A phenylalanine in a short loop, flanked by β-strands, marks the binding site on this VapA/VapB family virulence-associated protein from Hymenobacter. The binder is a helical miniprotein of 90 residues. Structures and effects on binding all come from prediction, so they are plausible guesses rather than measurements.

Target: MARSSSINKEQVAEDFRAAMEGVLEPEDLNAAVHTILTTTKHYPAKGNVVSLAFYMQFQVYIDGGKTFNGKGGALSSPGAGALYGAVYTSDLDRLYRDTTSIQFNVAEEYTNINFFDRFSNLLGSFHSGSVSTVNGIGGGTGSWQ

Starting binder: DNISEEEFEAAVEFYRGFFYDLADRTATLFLAWLNQGNRLTPEERAALRQVKRDVQALWADVQANAPPSVREYYRPKYEILMDVIDKVLQ

Structure prediction before any mutation:
């Protein structure tokens, strides 16, 4: 809600690097971290997360815009949460068109979802408040409708 | 059991699509339930009962046909699916 602009981008970038070390090539990892830290355009958004521990779904609704639907795996426990925050992107039309995959970080203080195209370029990120019943870091797939 | 790593991974992969399909259907109905004040429509409830039958059928196949190591790999996933489904249907 009102706290979406207060989400700590440095903490998000730190957690992203920790999650993606050894998954992305170093050059791609550094570029994605840079994009997280420097993107200033944002679009208010809400969302949902549902976890079955080994499987999860996400939804992100940009106010007046499109809806992201995604799925992934590898969470710590079943649960669900509502998400309130913003999507940060330098090119909203590209985000809508080209998103195929995600990387997510879900912790007690925040939820972050990073959106990638098929070449693993970071297109944007969702930053939101705490989701107290779901915890985990992982990857998945999805698209905007 | 004494299956190779390759045989284990092939058997896990054989069942992966079935489990993830059922997980997706379960998660969708669980989210609907949460968003609707812990309620499902009659149509959604019927769909979830069908998911339950399909989970039980898949598990019976795993028990009958999968190597013991693959069975133990999927047992926690089966149990989580059944726990969520039964919670929603109660």
């Amino acid at each position: 809600m009102a706290r979406s602009s207060s989400i700590n981008k440095e903490q998000v970038a730190e957690d992203f690097r920790a999650a993606m070390e050894g998954v992305l090539e170093p050059e791609d990892l550094n570029a994605a971290v840079h994009t997280i830290l420097t993107t200033t355009k944002h679009y208010p958004a809400k969302g949902n997360v549902v976890s079955l521990a080994f499987y999860m779904q996400f939804q992100v609704y940009i106010d007046g815009g499109k809806t992201f639907n995604g799925k992934g795996g590898a969470l710590s426990s079943p649960g669900a949460g509502a998400l309130y925050g913003a999507v940060y992107t330098s090119d909203l039309d590209r985000l809508y068109r080209d998103t195929t995959s995600i990387q997510f970080n879900v912790a007690e203080e925040y939820t972050n979802i990073n959106f990638f195209d098929r070449f693993s370029n970071l297109l944007g990120s969702f930053h939101s408040g705490s989701v107290s019943t779901v915890n985990g870091i992982g990857g998945g797939t999805g698209s905007w409708q | 059991d004494n299956i190779s790593e390759e045989e284990f991974e092939a058997a896990v992969e054989f069942y992966r699509g079935f489990f993830y399909d059922l997980a997706d259907r379960t998660a969708t109905l669980f989210l609907a339930w949460l968003n609707q004040g812990n309620r499902l429509t009659p149509e959604e409830r019927a769909a979830l009962r069908q998911v339950k039958r399909d989970v039980q059928a898949l598990w019976a196949d795993v028990q009958a046909n999968a190597p013991p190591s693959v069975r133990e790999y999927y047992r926690p996933k089966y149990e989580i699916l059944m726990d969520v489904i039964d919670k929603v249907l109660q």

The binder's first helix lies across target Val50, Leu52, Phe54, Tyr55 and Gln57, while its third helix meets the loop at Leu52 and Phe54. Each design alters the running best, initially the starting binder. All swaps are in the binder and are kept only where stated.

The first design pairs F30L with L31E. Phe30 rests on target Val50, and Leu31 on Asn48 and Val50. It ranks far lower, with no reliable binding mode. A smaller side chain and a new charge probably leave Val50 poorly covered, though their effects cannot be separated.

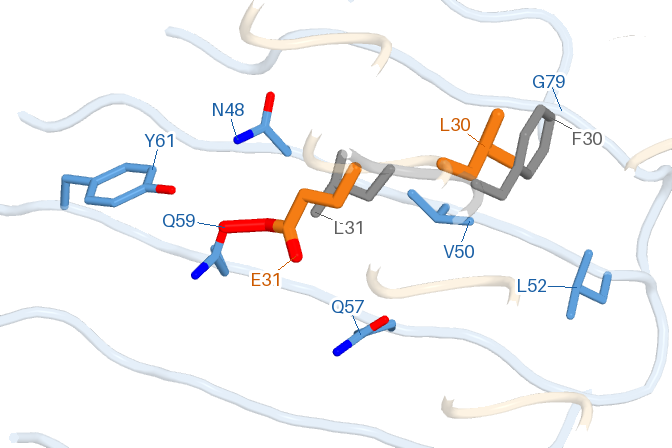
F30L and L31E near target Asn48 and Val50, with old side chains gray, new ones orange and target residues blue. In every panel, a dashed line is a polar contact in that particular model; the discussion ignores those that don't recur across predictions.

D24I and T28P replace two residues that hydrogen-bond to target Gln57; Asp24 also bonds to Tyr55. Predicted binding is much weaker, and the placement becomes uncertain. Neither new side chain can hydrogen-bond, and proline may distort the helix.

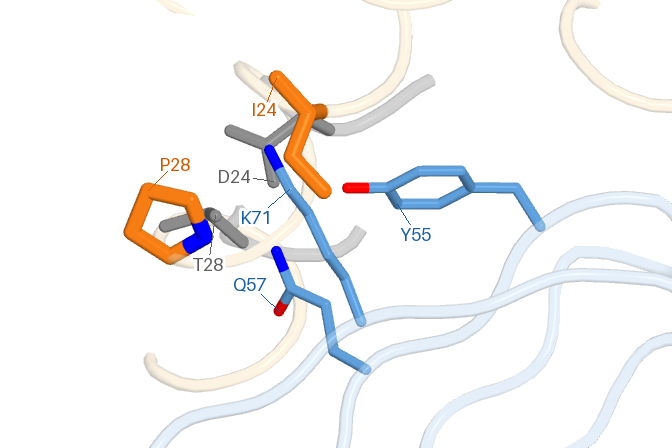
D24I and T28P laid onto the earlier pose, near target Tyr55 and Gln57.

D24F changes the same aspartate, alongside K77E, whose lysine lies against target Phe54. The pair scores far below the running best and finds no convincing pose. Lost hydrogen bonds, or a carboxylate beside the aromatic ring, could be responsible.

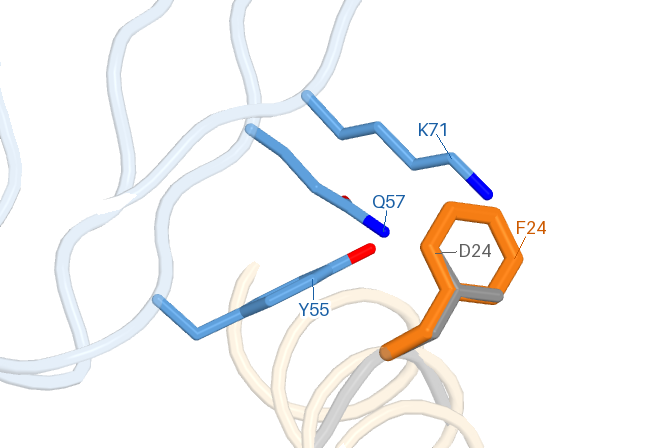
D24F laid onto the earlier pose, near target Tyr55 and Gln57.

T28P alone replaces the threonine bonded to target Gln57. This design ranks lower. Proline only grazes Gln57, and binder Ile80 leaves target Leu52. The missing hydroxyl or helix strain may explain the drop, and the steeper fall with D24I suggests that Asp24 matters too.

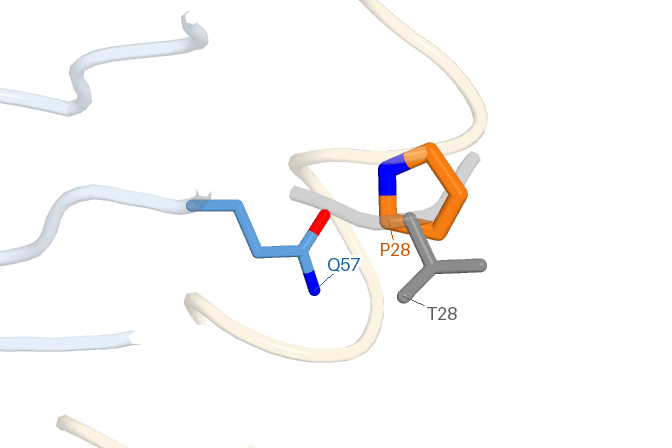
T28P beside target Gln57.

Y20F removes the hydroxyl from a ring lying against target Phe54 and Tyr55. Predicted binding is essentially unchanged. Phenylalanine keeps both contacts and adds target Gly73, so the hydroxyl appears dispensable.

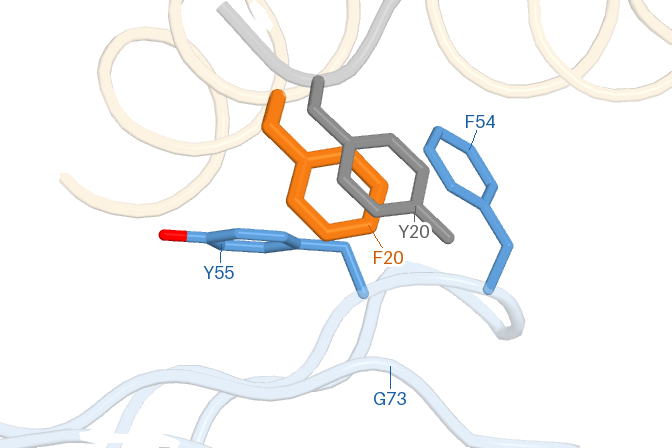
Y20F with target Phe54, Tyr55 and Gly73.

L31V shortens the leucine touching target Asn48 and Val50. It scores below the running best. Valine reaches only Val50, and binder Ala27 loses target Leu52. A short, branched side chain seems unable to span this stretch of sheet.

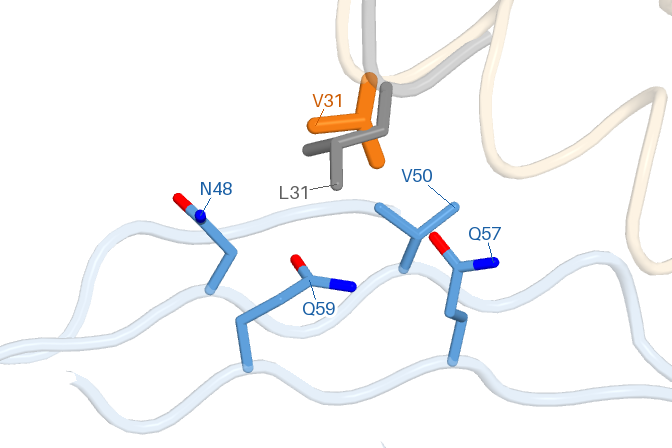
L31V near target Asn48, Val50, Gln57 and Gln59.

L31M puts an unbranched side chain in place of that leucine on target Asn48 and Val50. Predicted binding is much stronger, and this becomes the running best. Methionine keeps both partners and extends to target Gln57, Phe58 and Gln59. Although binder Ala27 leaves target Leu52, binder Asn35 now hydrogen-bonds to target Asn48, Gln59 and Tyr61. The flexible chain probably lets this end of the helix settle against the strands.

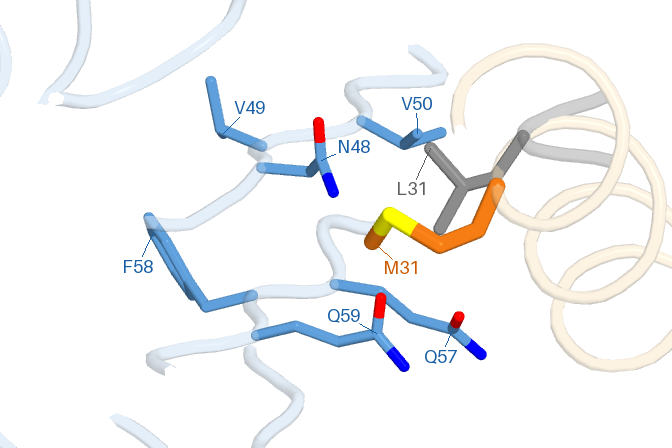
L31M among target Asn48, Val50, Gln57, Phe58 and Gln59.

A27V enlarges an alanine facing target Tyr55 and Gln57. The design ranks lower. Valine adds target Val50 and Leu52, but its neighbors suffer: binder Tyr20 loses target Tyr55, Thr26 loses Leu52, and Asp24 loses a backbone hydrogen bond with Gln57. The added bulk likely props the helix away.

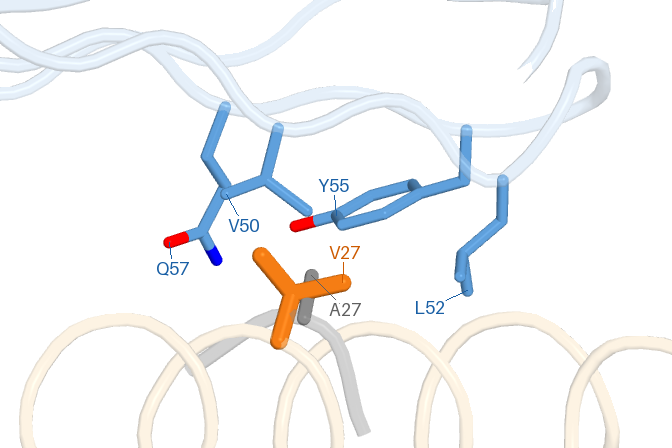
A27V with target Val50, Leu52, Tyr55 and Gln57.

N35F and V84L alter the asparagine bonded to target Asn48, Gln59 and Tyr61, and a valine touching target Leu52. Together they score far below the running best. Leu84 still meets Leu52, but Phe35 merely leans on Asn48, and binder Met31 loses target Gln57 and Phe58. The vanished hydrogen bonds are the likelier cause, though neither swap is tested alone.

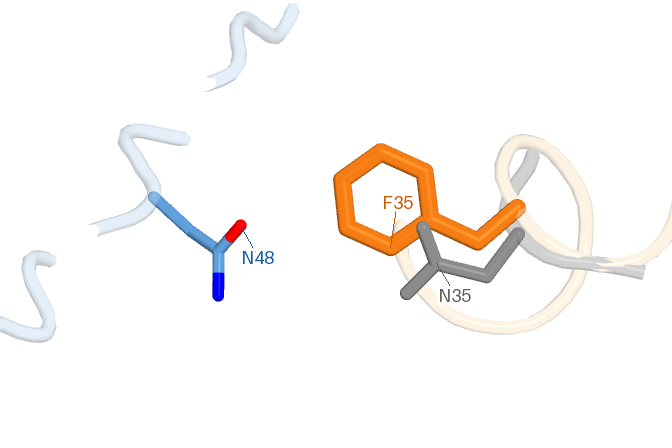
N35F beside target Asn48, with the old binder laid onto the new pose.

Next come F30W, at a ring touching target Val50 and Ala80, and K52R, at a second-helix lysine with no lasting target contact. The design ranks higher, and both swaps join the running best. Tryptophan keeps those partners and spreads onto target Ser51, Leu52 and Gly79, while the arginine stays out of the interface. The broader ring plausibly explains the gain, but its effect is not isolated.

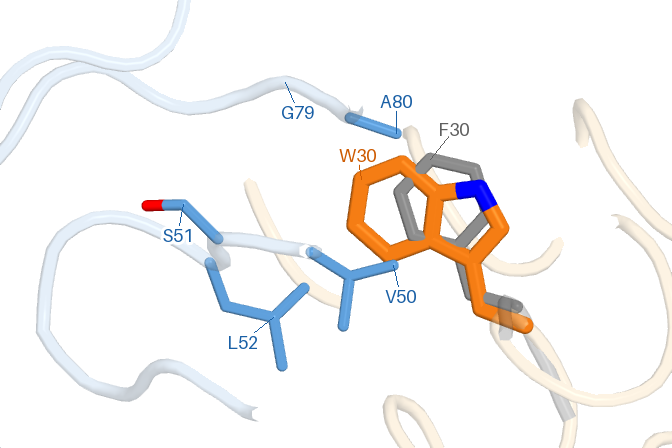
F30W against target Val50, Ser51, Leu52, Gly79 and Ala80.

A27W places a large ring where alanine meets target Tyr55 and Gln57. Predicted binding is far weaker, and no dependable complex emerges. As with valine, there seems to be too little room between helix and sheet.

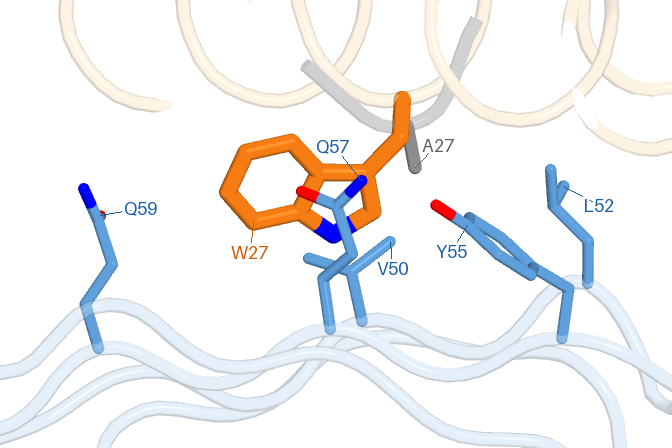
A27W near target Val50, Leu52, Tyr55 and Gln57.

Y20A and A23L trade bulk between two positions that both touch target Phe54 and Tyr55. The result ranks much lower. Ala20 has no stable contact, Leu23 meets target Leu52 and Tyr55, and binder Leu81 also leaves Phe54. New contacts elsewhere, including binder Pro76 on Phe54, apparently cannot replace the original arrangement around that ring.

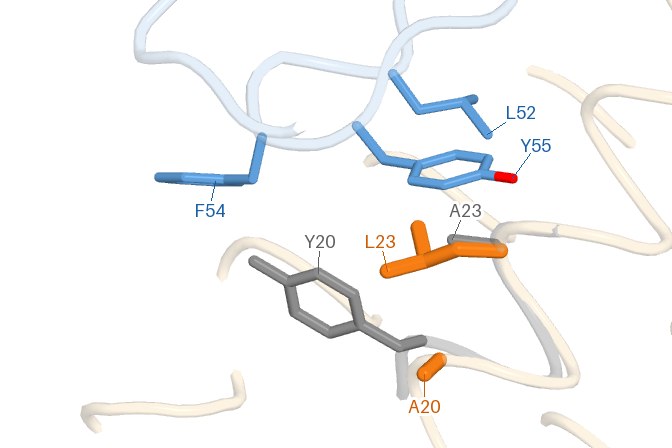
Y20A and A23L near target Leu52, Phe54 and Tyr55.

L34F enlarges a leucine that just brushes target Val50 and Ala80. It scores about level with the running best. The ring reaches target Asn48, Ala80 and Gly81, so the contacts do not explain the lack of gain.

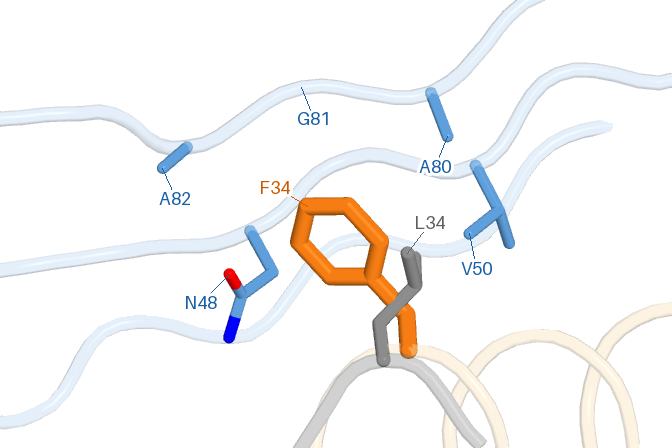
L34F near target Asn48, Val50, Ala80 and Gly81.

Y20R replaces the tyrosine on target Phe54 and Tyr55, while M31L replaces the methionine spanning target Asn48, Val50 and Gln57 through Gln59. Predicted binding is weaker. Arginine holds only Tyr55, and leucine misses Phe58. Either could contribute, and leucine's poorer showing is consistent with the earlier L31M result.

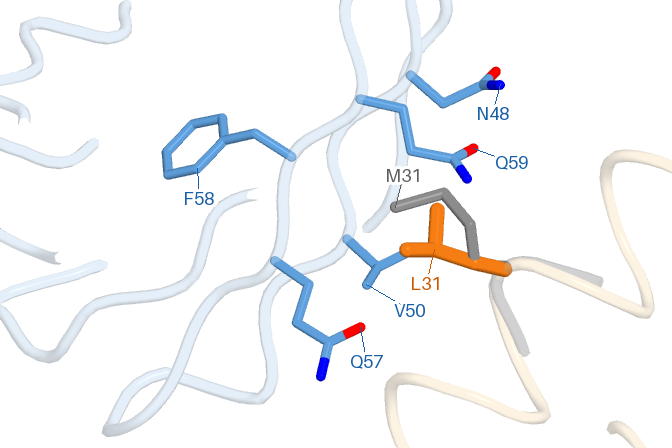
M31L near target Asn48, Val50, Gln57, Phe58 and Gln59.

M31E changes that same methionine, and K77F the lysine against target Phe54. This design ranks far lower, with no trustworthy pose. Both designs with Glu31 fare this way, hinting that a charge suits target Val50 poorly, but each carries a second swap.

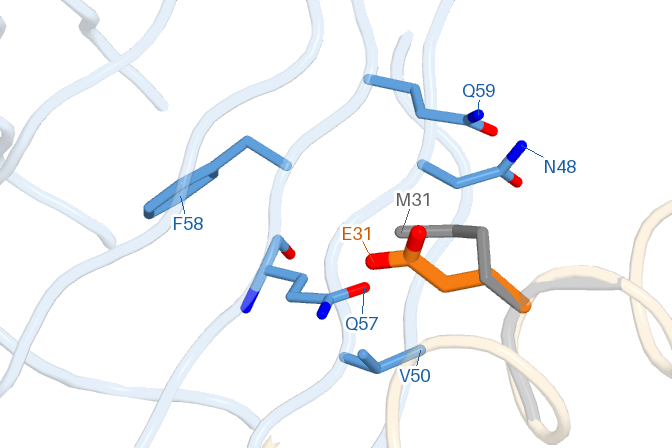
M31E laid onto the earlier pose, near target Asn48, Val50 and Gln57.

F19W enlarges a ring that hardly reaches target Phe54. The ranking holds about steady. Tryptophan makes equally little contact, presumably because the position lies at the interface's fringe.

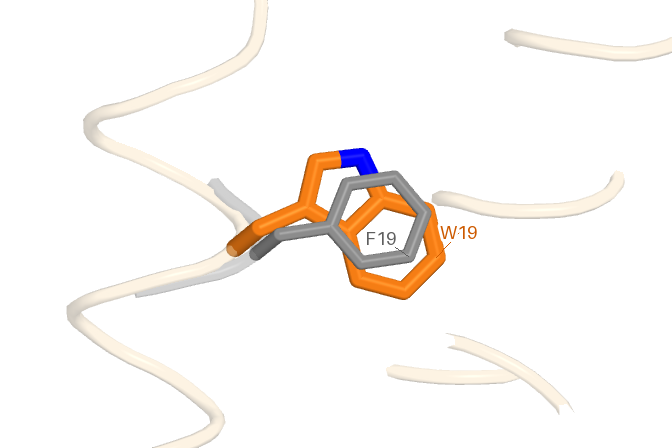
F19W, with no target residue close enough to draw.

Y20D and I80W replace the tyrosine on target Phe54 and Tyr55 and an isoleucine on target Leu52. The pair scores below the running best. Aspartate makes no persistent contact, and tryptophan lies on target Ala53 and Pro78 instead of Leu52. Both changes may uncover the hydrophobic loop.

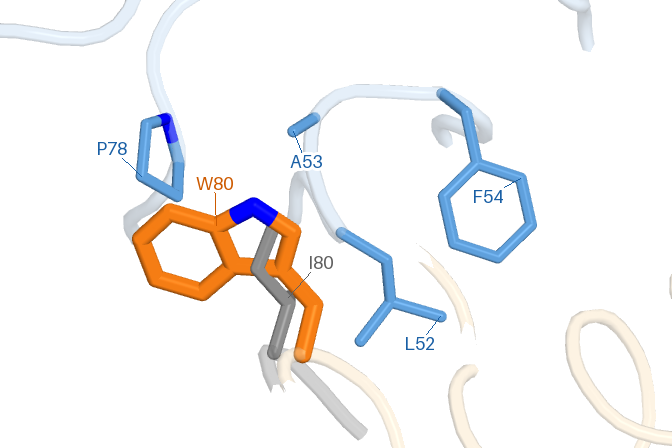
I80W near target Leu52, Ala53, Phe54 and Pro78.

The best design overall carries F30W, L31M and K52R. It ranks far higher than the start, and its interface is predicted with confidence.

Final binder: DNISEEEFEAAVEFYRGFFYDLADRTATLWMAWLNQGNRLTPEERAALRQVRRDVQALWADVQANAPPSVREYYRPKYEILMDVIDKVLQ

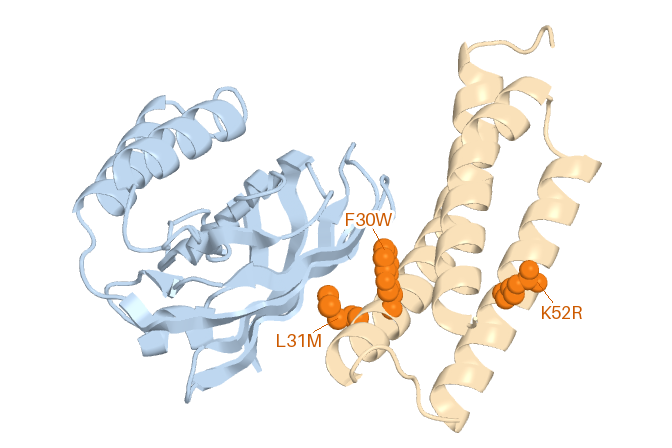
The final complex, with the target pale blue, the binder pale orange and changed side chains as orange spheres.

The predictions favor a helix lying close to the target's sheet, with small Ala27 facing target Tyr55 and Gln57. Over target Val50 they favor a flexible methionine at binder position 31 and, probably, a broad tryptophan at 30. The target's polar side chains appear to want hydrogen-bond partners: binder Asp24 and Thr28 for Gln57, and Asn35 for Asn48, Gln59 and Tyr61. Around target Leu52 and Phe54, the favored arrangement is tyrosine or phenylalanine at binder position 20, with Ala23, Thr26, Lys77, Ile80, Leu81 and Val84.

The predictions argue against bulk at binder position 27, proline at 28 and valine at 31. On weaker evidence from paired swaps, they also disfavor a charge at 31, losing the ring at 20, and hydrophobic replacements at 24 or 35. Larger side chains at 19 and 34 bring no predicted benefit.